Client: What is the target, and where does the binder sit?

Consultant: It is the toxin CcdB from Alphaproteobacteria. The site combines a helix near the C-terminus with neighbouring strands and loops.

Client: The target sequence is: MDRGARPAAGEISPVLMAQFDVYRVESGALVVDCQTDSLSHFTTRVVVPLVRSADAPSPTTQLHPVLEFEGKAYVLATHLLTAVPVSDLQGRAGSLAQEEYRIRNALDMLLTGV

The starting design, a 63-residue minibinder, is: SKEEEVRELLEFLREYLENGGDIIEAAQIFILFMAELGFDYTEEEYKKAFEEFKEIIAEVRRS

A model of the two together, with the target as the first chain:
Amino acid sequence: MDRGARPAAGEISPVLMAQFDVYRVESGALVVDCQTDSLSHFTTRVVVPLVRSADAPSPTTQLHPVLEFEGKAYVLATHLLTAVPVSDLQGRAGSLAQEEYRIRNALDMLLTGV
Amino acid sequence: SKEEEVRELLEFLREYLENGGDIIEAAQIFILFMAELGFDYTEEEYKKAFEEFKEIIAEVRRS
Repeated sequence: MDRGARPAAGEISPVLMAQFDVYRVESGALVVDCQTDSLSHFTTRVVVPLVRSADAPSPTTQLHPVLEFEGKAYVLATHLLTAVPVSDLQGRAGSLAQEEYRIRNALDMLLTGV
Repeated sequence: SKEEEVRELLEFLREYLENGGDIIEAAQIFILFMAELGFDYTEEEYKKAFEEFKEIIAEVRRS
């Protein structure tokens, strides 16, 4: 497949990004980078927002697990999985790699419905 | 056309999954290529395409 793609800005070097890194975007919201390393050549990343649990006081579920980050509880808003430009992901706040299986299970539930 | 390009993406993803491709990677490919195609999708158009992708997953798993 011929893409003809070019980097949008030639002077910006790709920053090594790891799956399950957490970013704070300009709005102040947190997102989890869910992109598999084998797909790291794109100019966008697949992310899921983290929503404060106090603002959505639901029990943890497989589809929307409640995860702890920076000492606070967040709901993984799996249904809001989306692509964002890498340029939006400048404020790395940490990692949820230790929650890998819960995040992967949520994504699997979203995709399969079981 | 927009509809033709989305159909071709979905057919690619069907083959990817039929050949043992990972479901989570397939979803990421769907999302990334939908963005790369650059059309102005309505929320309804995007949701419809995503539901069709999920139907493909279900069909492949039944095989």

How do they meet?

Consultant: The binder's second helix runs from target R104, L107 and L111, across V46 and L81 to A83, to the stretch from C34 to T44. Its third helix lies against target L111 and T112. All structures and binding effects here are model predictions, so experiments might show something different.

Client: With the starting design as the template, what does I23->K do? Binder I23 rests on target L111.

Consultant: The modelled interface is essentially unchanged, so the template stays. K23 forms a salt bridge with target D108 and touches T112, which probably just offsets the lost hydrophobic contact with L111.

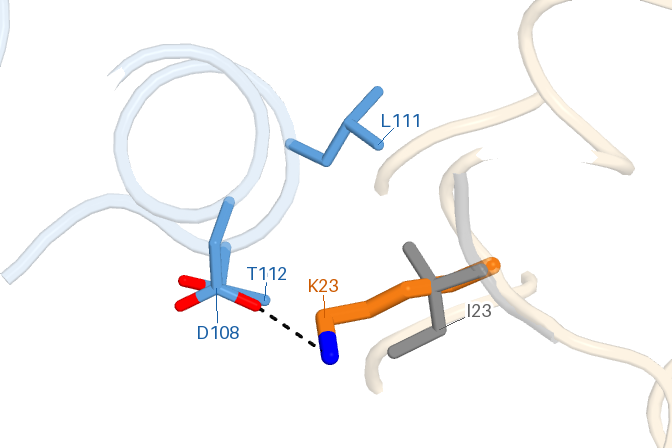
I23->K beside target D108, L111 and T112, with the old side chain gray, the new one orange and target residues blue. The close-ups each come from a single predicted structure, whose polar contacts are dashed; some don't hold up in repeat predictions, and the text doesn't count them.

Client: Binder E25 hydrogen-bonds to target S38. What about E25->N?

Consultant: That is predicted to impair binding. N25 only grazes target T36, apparently too short to keep the bond to S38.

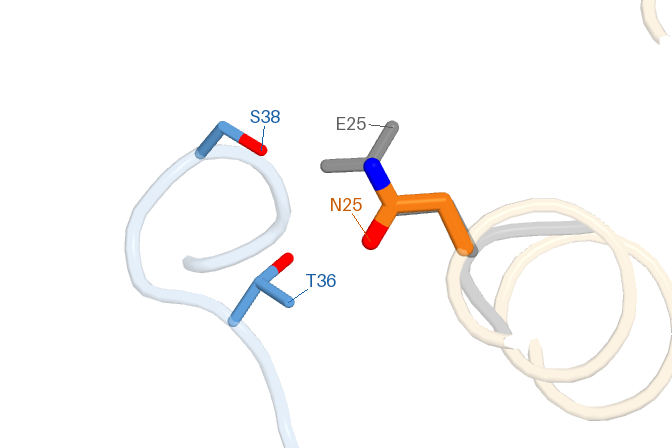
E25->N with target T36 and S38.

Client: And F33->E, where the binder's ring lies against target F42?

Consultant: The modelled interface improves, and this design becomes the template. E33 still touches F42, so an aromatic partner seems unnecessary there. The contacts do not explain the gain itself.

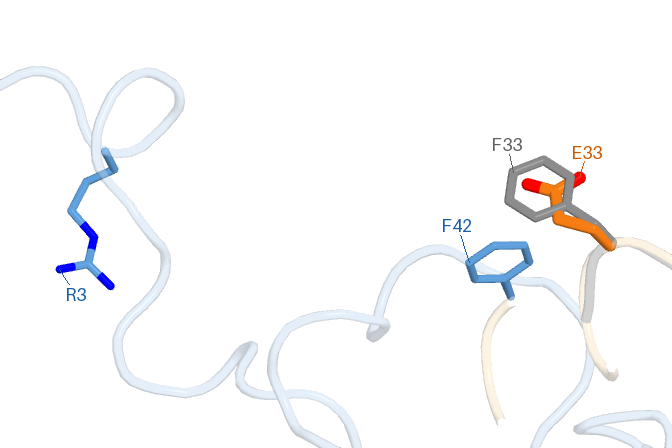
F33->E with target R3 and F42.

Client: Binder I31 sits among target V46, L81, T82 and A83. How does I31->M fare?

Consultant: The modelled interface deteriorates sharply. M31 keeps those contacts except A83, while binder Q28 loses a hydrogen bond to target T36, and binder L32 loses target Q35 and R45. The longer, unbranched side chain may seat the helix differently.

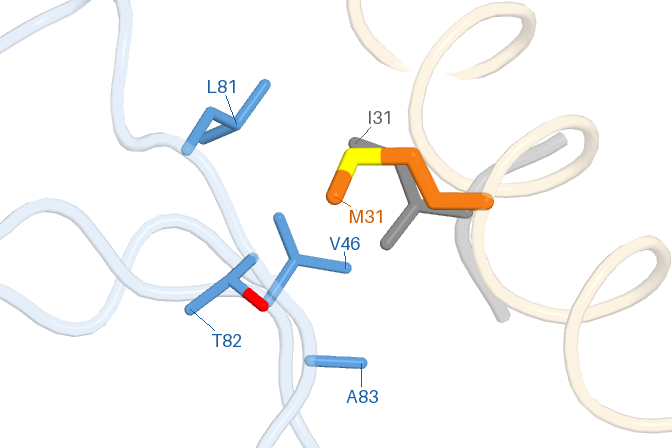
I31->M with target V46, L81, T82 and A83.

Client: What happens with L32->I? Binder L32 touches target Q35, L39, F42, T44, R45 and V46.

Consultant: It is predicted to impair binding greatly. I32 retains only F42 and V46. Binder E25 shifts from target L39 to T36, and binder E33 and E36 both lose target F42. Branching next to the backbone probably fits this pocket poorly.

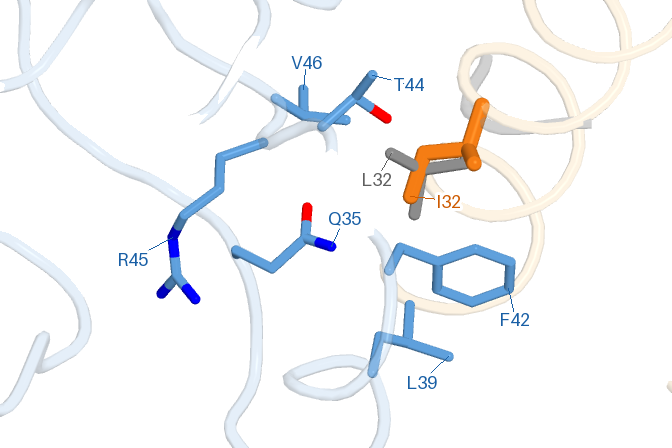
L32->I with target Q35, L39, F42, T44, R45 and V46.

Client: Binder I24 leans on target R104 and L107. What of I24->Y?

Consultant: Here the modelled interface deteriorates badly. Y24 keeps both partners, adds target D108 and hydrogen-bonds to the R104 backbone. However, binder E25 loses target L39, and binder Q28 loses a hydrogen bond to target T36. The ring may gain its local contacts by displacing its neighbours.

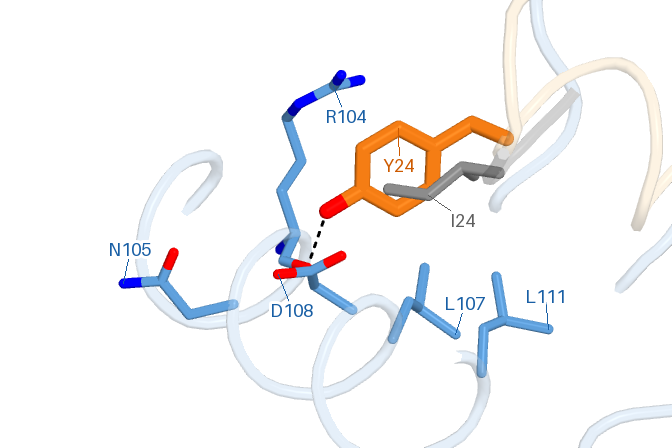
I24->Y with target R104, N105, L107, D108 and L111.

Client: How about A27->V, at the binder alanine facing target L111?

Consultant: The edit is predicted to impair binding severely, and no reliable bound arrangement emerges. Alanine likely allows a close approach that valine's extra methyl groups obstruct.

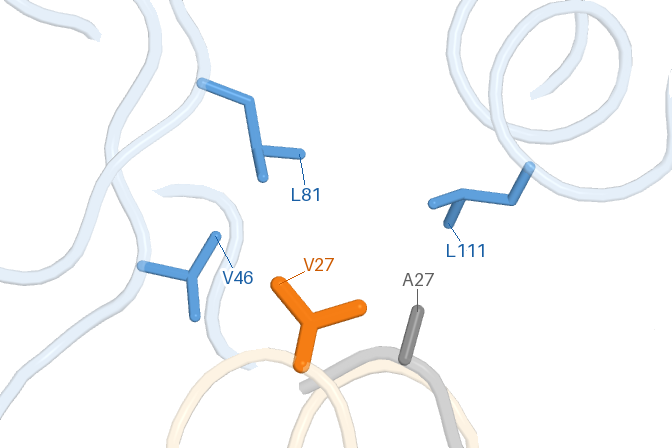
A27->V with target V46, L81 and L111.

Client: Back at binder I24, against target R104 and L107, what does I24->L give?

Consultant: The modelled interface deteriorates, though less than with tyrosine. L24 touches the same residues and binder E25 gains contact with target T36, but Q28 again loses a hydrogen bond to T36. Leucine and isoleucine are the same size, so shape seems to matter.

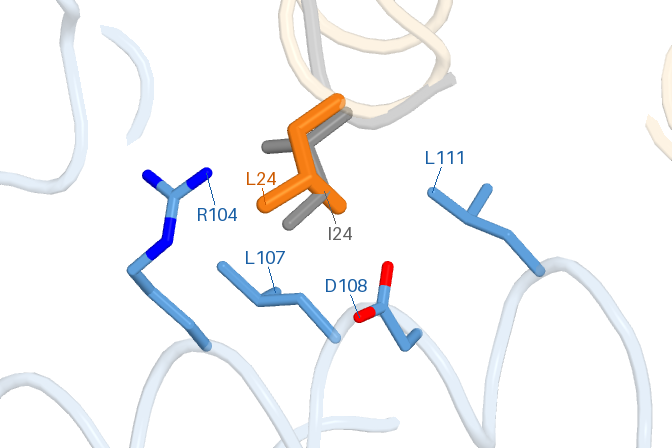
I24->L with target R104, L107, D108 and L111.

Client: Binder Q28 hydrogen-bonds to the backbone of target C34 and T36, bonds to the T36 side chain, and touches Q35 and V46. What about Q28->L?

Consultant: This is predicted to improve binding, and it joins E33 in the template. L28 nestles against target C34, L39 and V46, while binder E25 gains a hydrogen bond to T36. Leucine plausibly suits those nonpolar surfaces, with E25 taking over some of the polar role. Glutamine's bonds are therefore dispensable, and their loss in earlier designs may have been a symptom of poor seating.

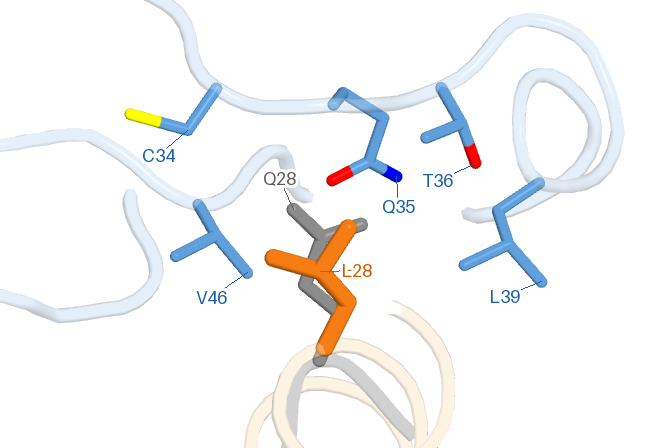
Q28->L with target C34, Q35, T36, L39 and V46.

Client: Binder E36 just brushes target F42 and T43. What does E36->L do?

Consultant: The modelled interface deteriorates drastically, leaving no trustworthy pose. Such light contacts do not account for that, although this edge position may prefer a polar side chain.

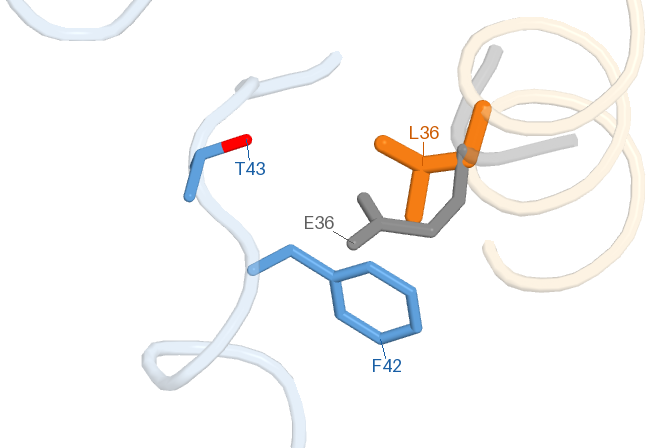
E36->L laid onto the template's pose, with target F42 and T43.

Client: What about L32->A, in the pocket formed by target Q35, L39, F42 and T44 to V46?

Consultant: Predicted binding is heavily impaired, and the binder has no dependable placement. Alanine presumably leaves the pocket largely empty and offers nothing in return.

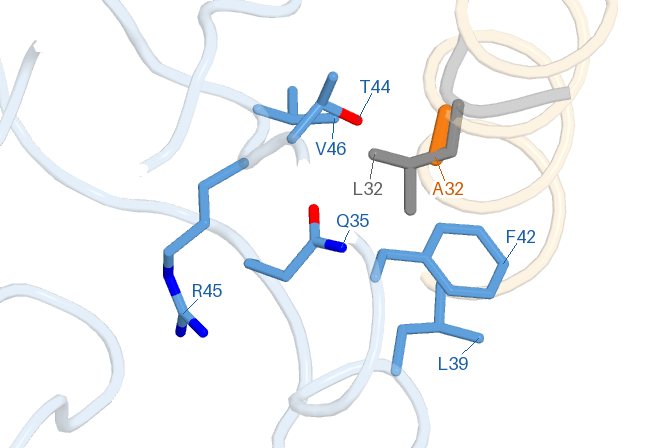
L32->A with target Q35, L39, F42, T44, R45 and V46.

Client: Binder D22, in a loop, makes faint contact with target R104. And D22->E?

Consultant: Although the charge is kept, the modelled interface deteriorates greatly and the pose becomes uncertain. The contacts give no clear reason. Aspartate often caps the start of a helix, a job that glutamate might do less well here.

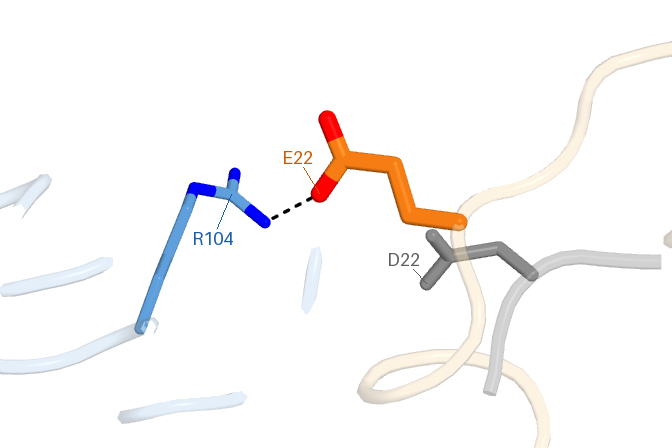
D22->E with target R104.

Client: In the binder's third helix, F53 skims target L111. How does F53->Y turn out?

Consultant: It is predicted to impair binding strongly, with no credible docking. That slight contact explains little. Perhaps the added hydroxyl disturbs packing between the binder's own helices.

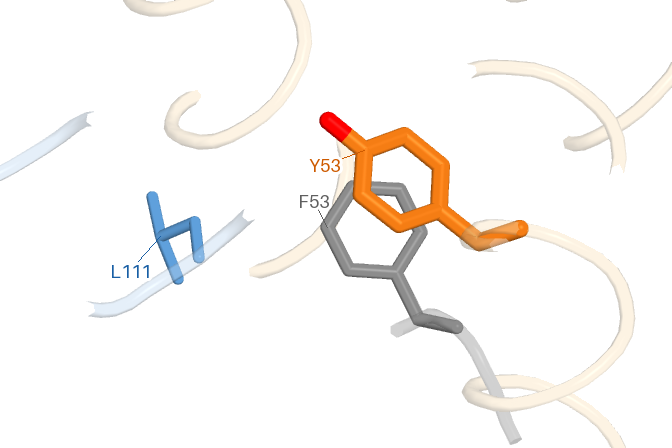
F53->Y with target L111.

Client: What does L32->F bring, where the binder's leucine meets target Q35, L39, F42 and T44 to V46?

Consultant: The modelled interface deteriorates steeply, and the complex cannot be placed with confidence. The rigid ring is probably too bulky for the pocket.

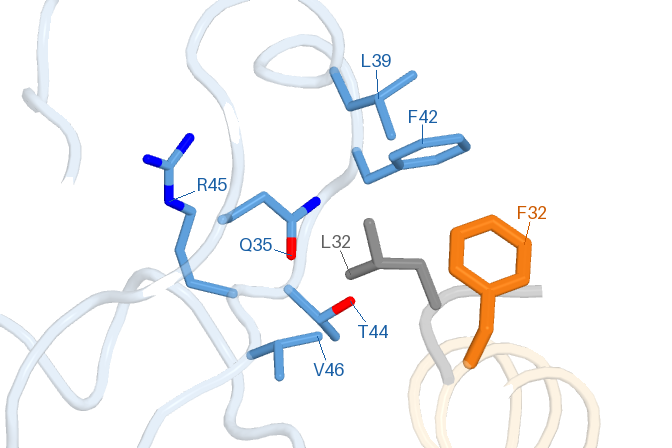
L32->F with target Q35, L39, F42, T44, R45 and V46.

Client: And I24->W, replacing the binder isoleucine on target R104 and L107?

Consultant: That edit is predicted to impair binding by a wide margin. W24 still touches both residues, so the contacts alone do not show why. Taken with tyrosine and leucine, it suggests a preference for isoleucine's compact, branched shape.

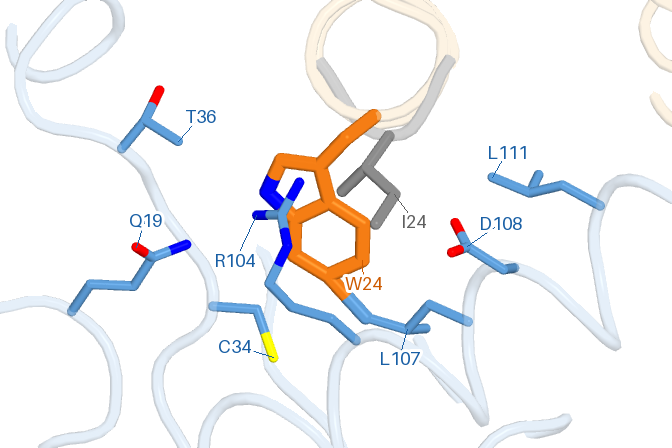
I24->W with target Q19, C34, T36, R104, L107, D108 and L111.

Client: What about L32->N, at the binder leucine surrounded by target Q35, L39, F42 and T44 to V46?

Consultant: The modelled interface improves, and N32 is carried into the template. It hydrogen-bonds to target Q35 and T44 while still touching F42. Asparagine branches at the same carbon as leucine, so it probably fits similarly while satisfying the pocket's polar groups. Isoleucine, alanine and phenylalanine offer neither that shape nor those bonds.

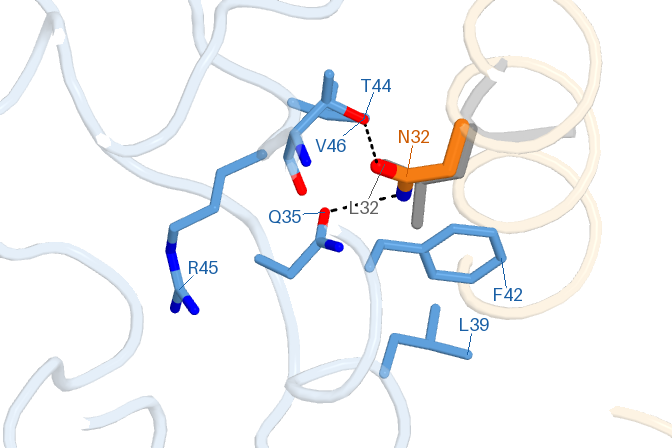
L32->N with target Q35, L39, F42, T44, R45 and V46.

Client: What does I31->N do, where binder I31 contacts target V46, L81, T82 and A83?

Consultant: It is predicted to impair binding severely, and no convincing pose remains. Unlike the pocket next door, this patch is mostly nonpolar, so an amide likely gives up water without finding partners. Since methionine also does poorly, both shape and hydrophobicity appear to count.

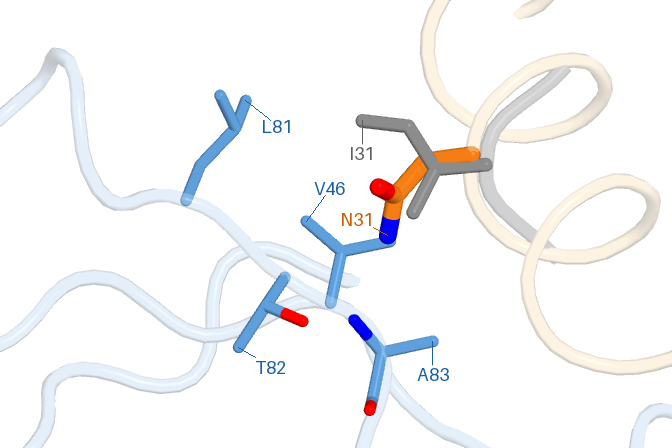
I31->N laid onto the template's pose, with target V46, L81, T82 and A83.

Client: Which design is best overall?

Consultant: The one carrying Q28->L/L32->N/F33->E. Its modelled interface is greatly improved over the start and is predicted with confidence. In it, binder D22 also forms a salt bridge with target R104.

Its sequence is: SKEEEVRELLEFLREYLENGGDIIEAALIFINEMAELGFDYTEEEYKKAFEEFKEIIAEVRRS

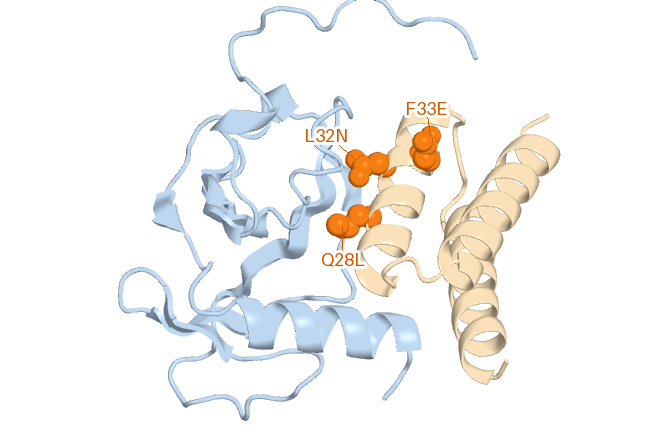
The whole final complex, with the target pale blue, the binder pale orange and side chains that differ from the start as orange spheres.

Client: So what does this target want from a binder?

Consultant: The predictions favor a closely fitted second helix with hydrophobic side chains at its centre: I24 on target R104 and L107, a small A27 against L111, L28 on C34, L39 and V46, and I31 on V46 and L81 to A83. Binder F50, K54 and I57 also cover target L111, though their roles are untested, and position 23 accepts either isoleucine or lysine.

Around that core, they favor polar residues of the right length: D22 by target R104, E25 reaching T36 and S38, N32 bonding to Q35 and T44, and glutamates at 33 and 36 on the F42 side.

They disfavor aromatic rings at binder positions 24 and 32, extra bulk at 27, alanine at 32, asparagine at 25 or 31, and leucine at 36. Even seemingly conservative edits such as D22->E, I24->L, I31->M, L32->I and F53->Y are predicted to impair binding, so a side chain needs the right shape as well as the right chemistry.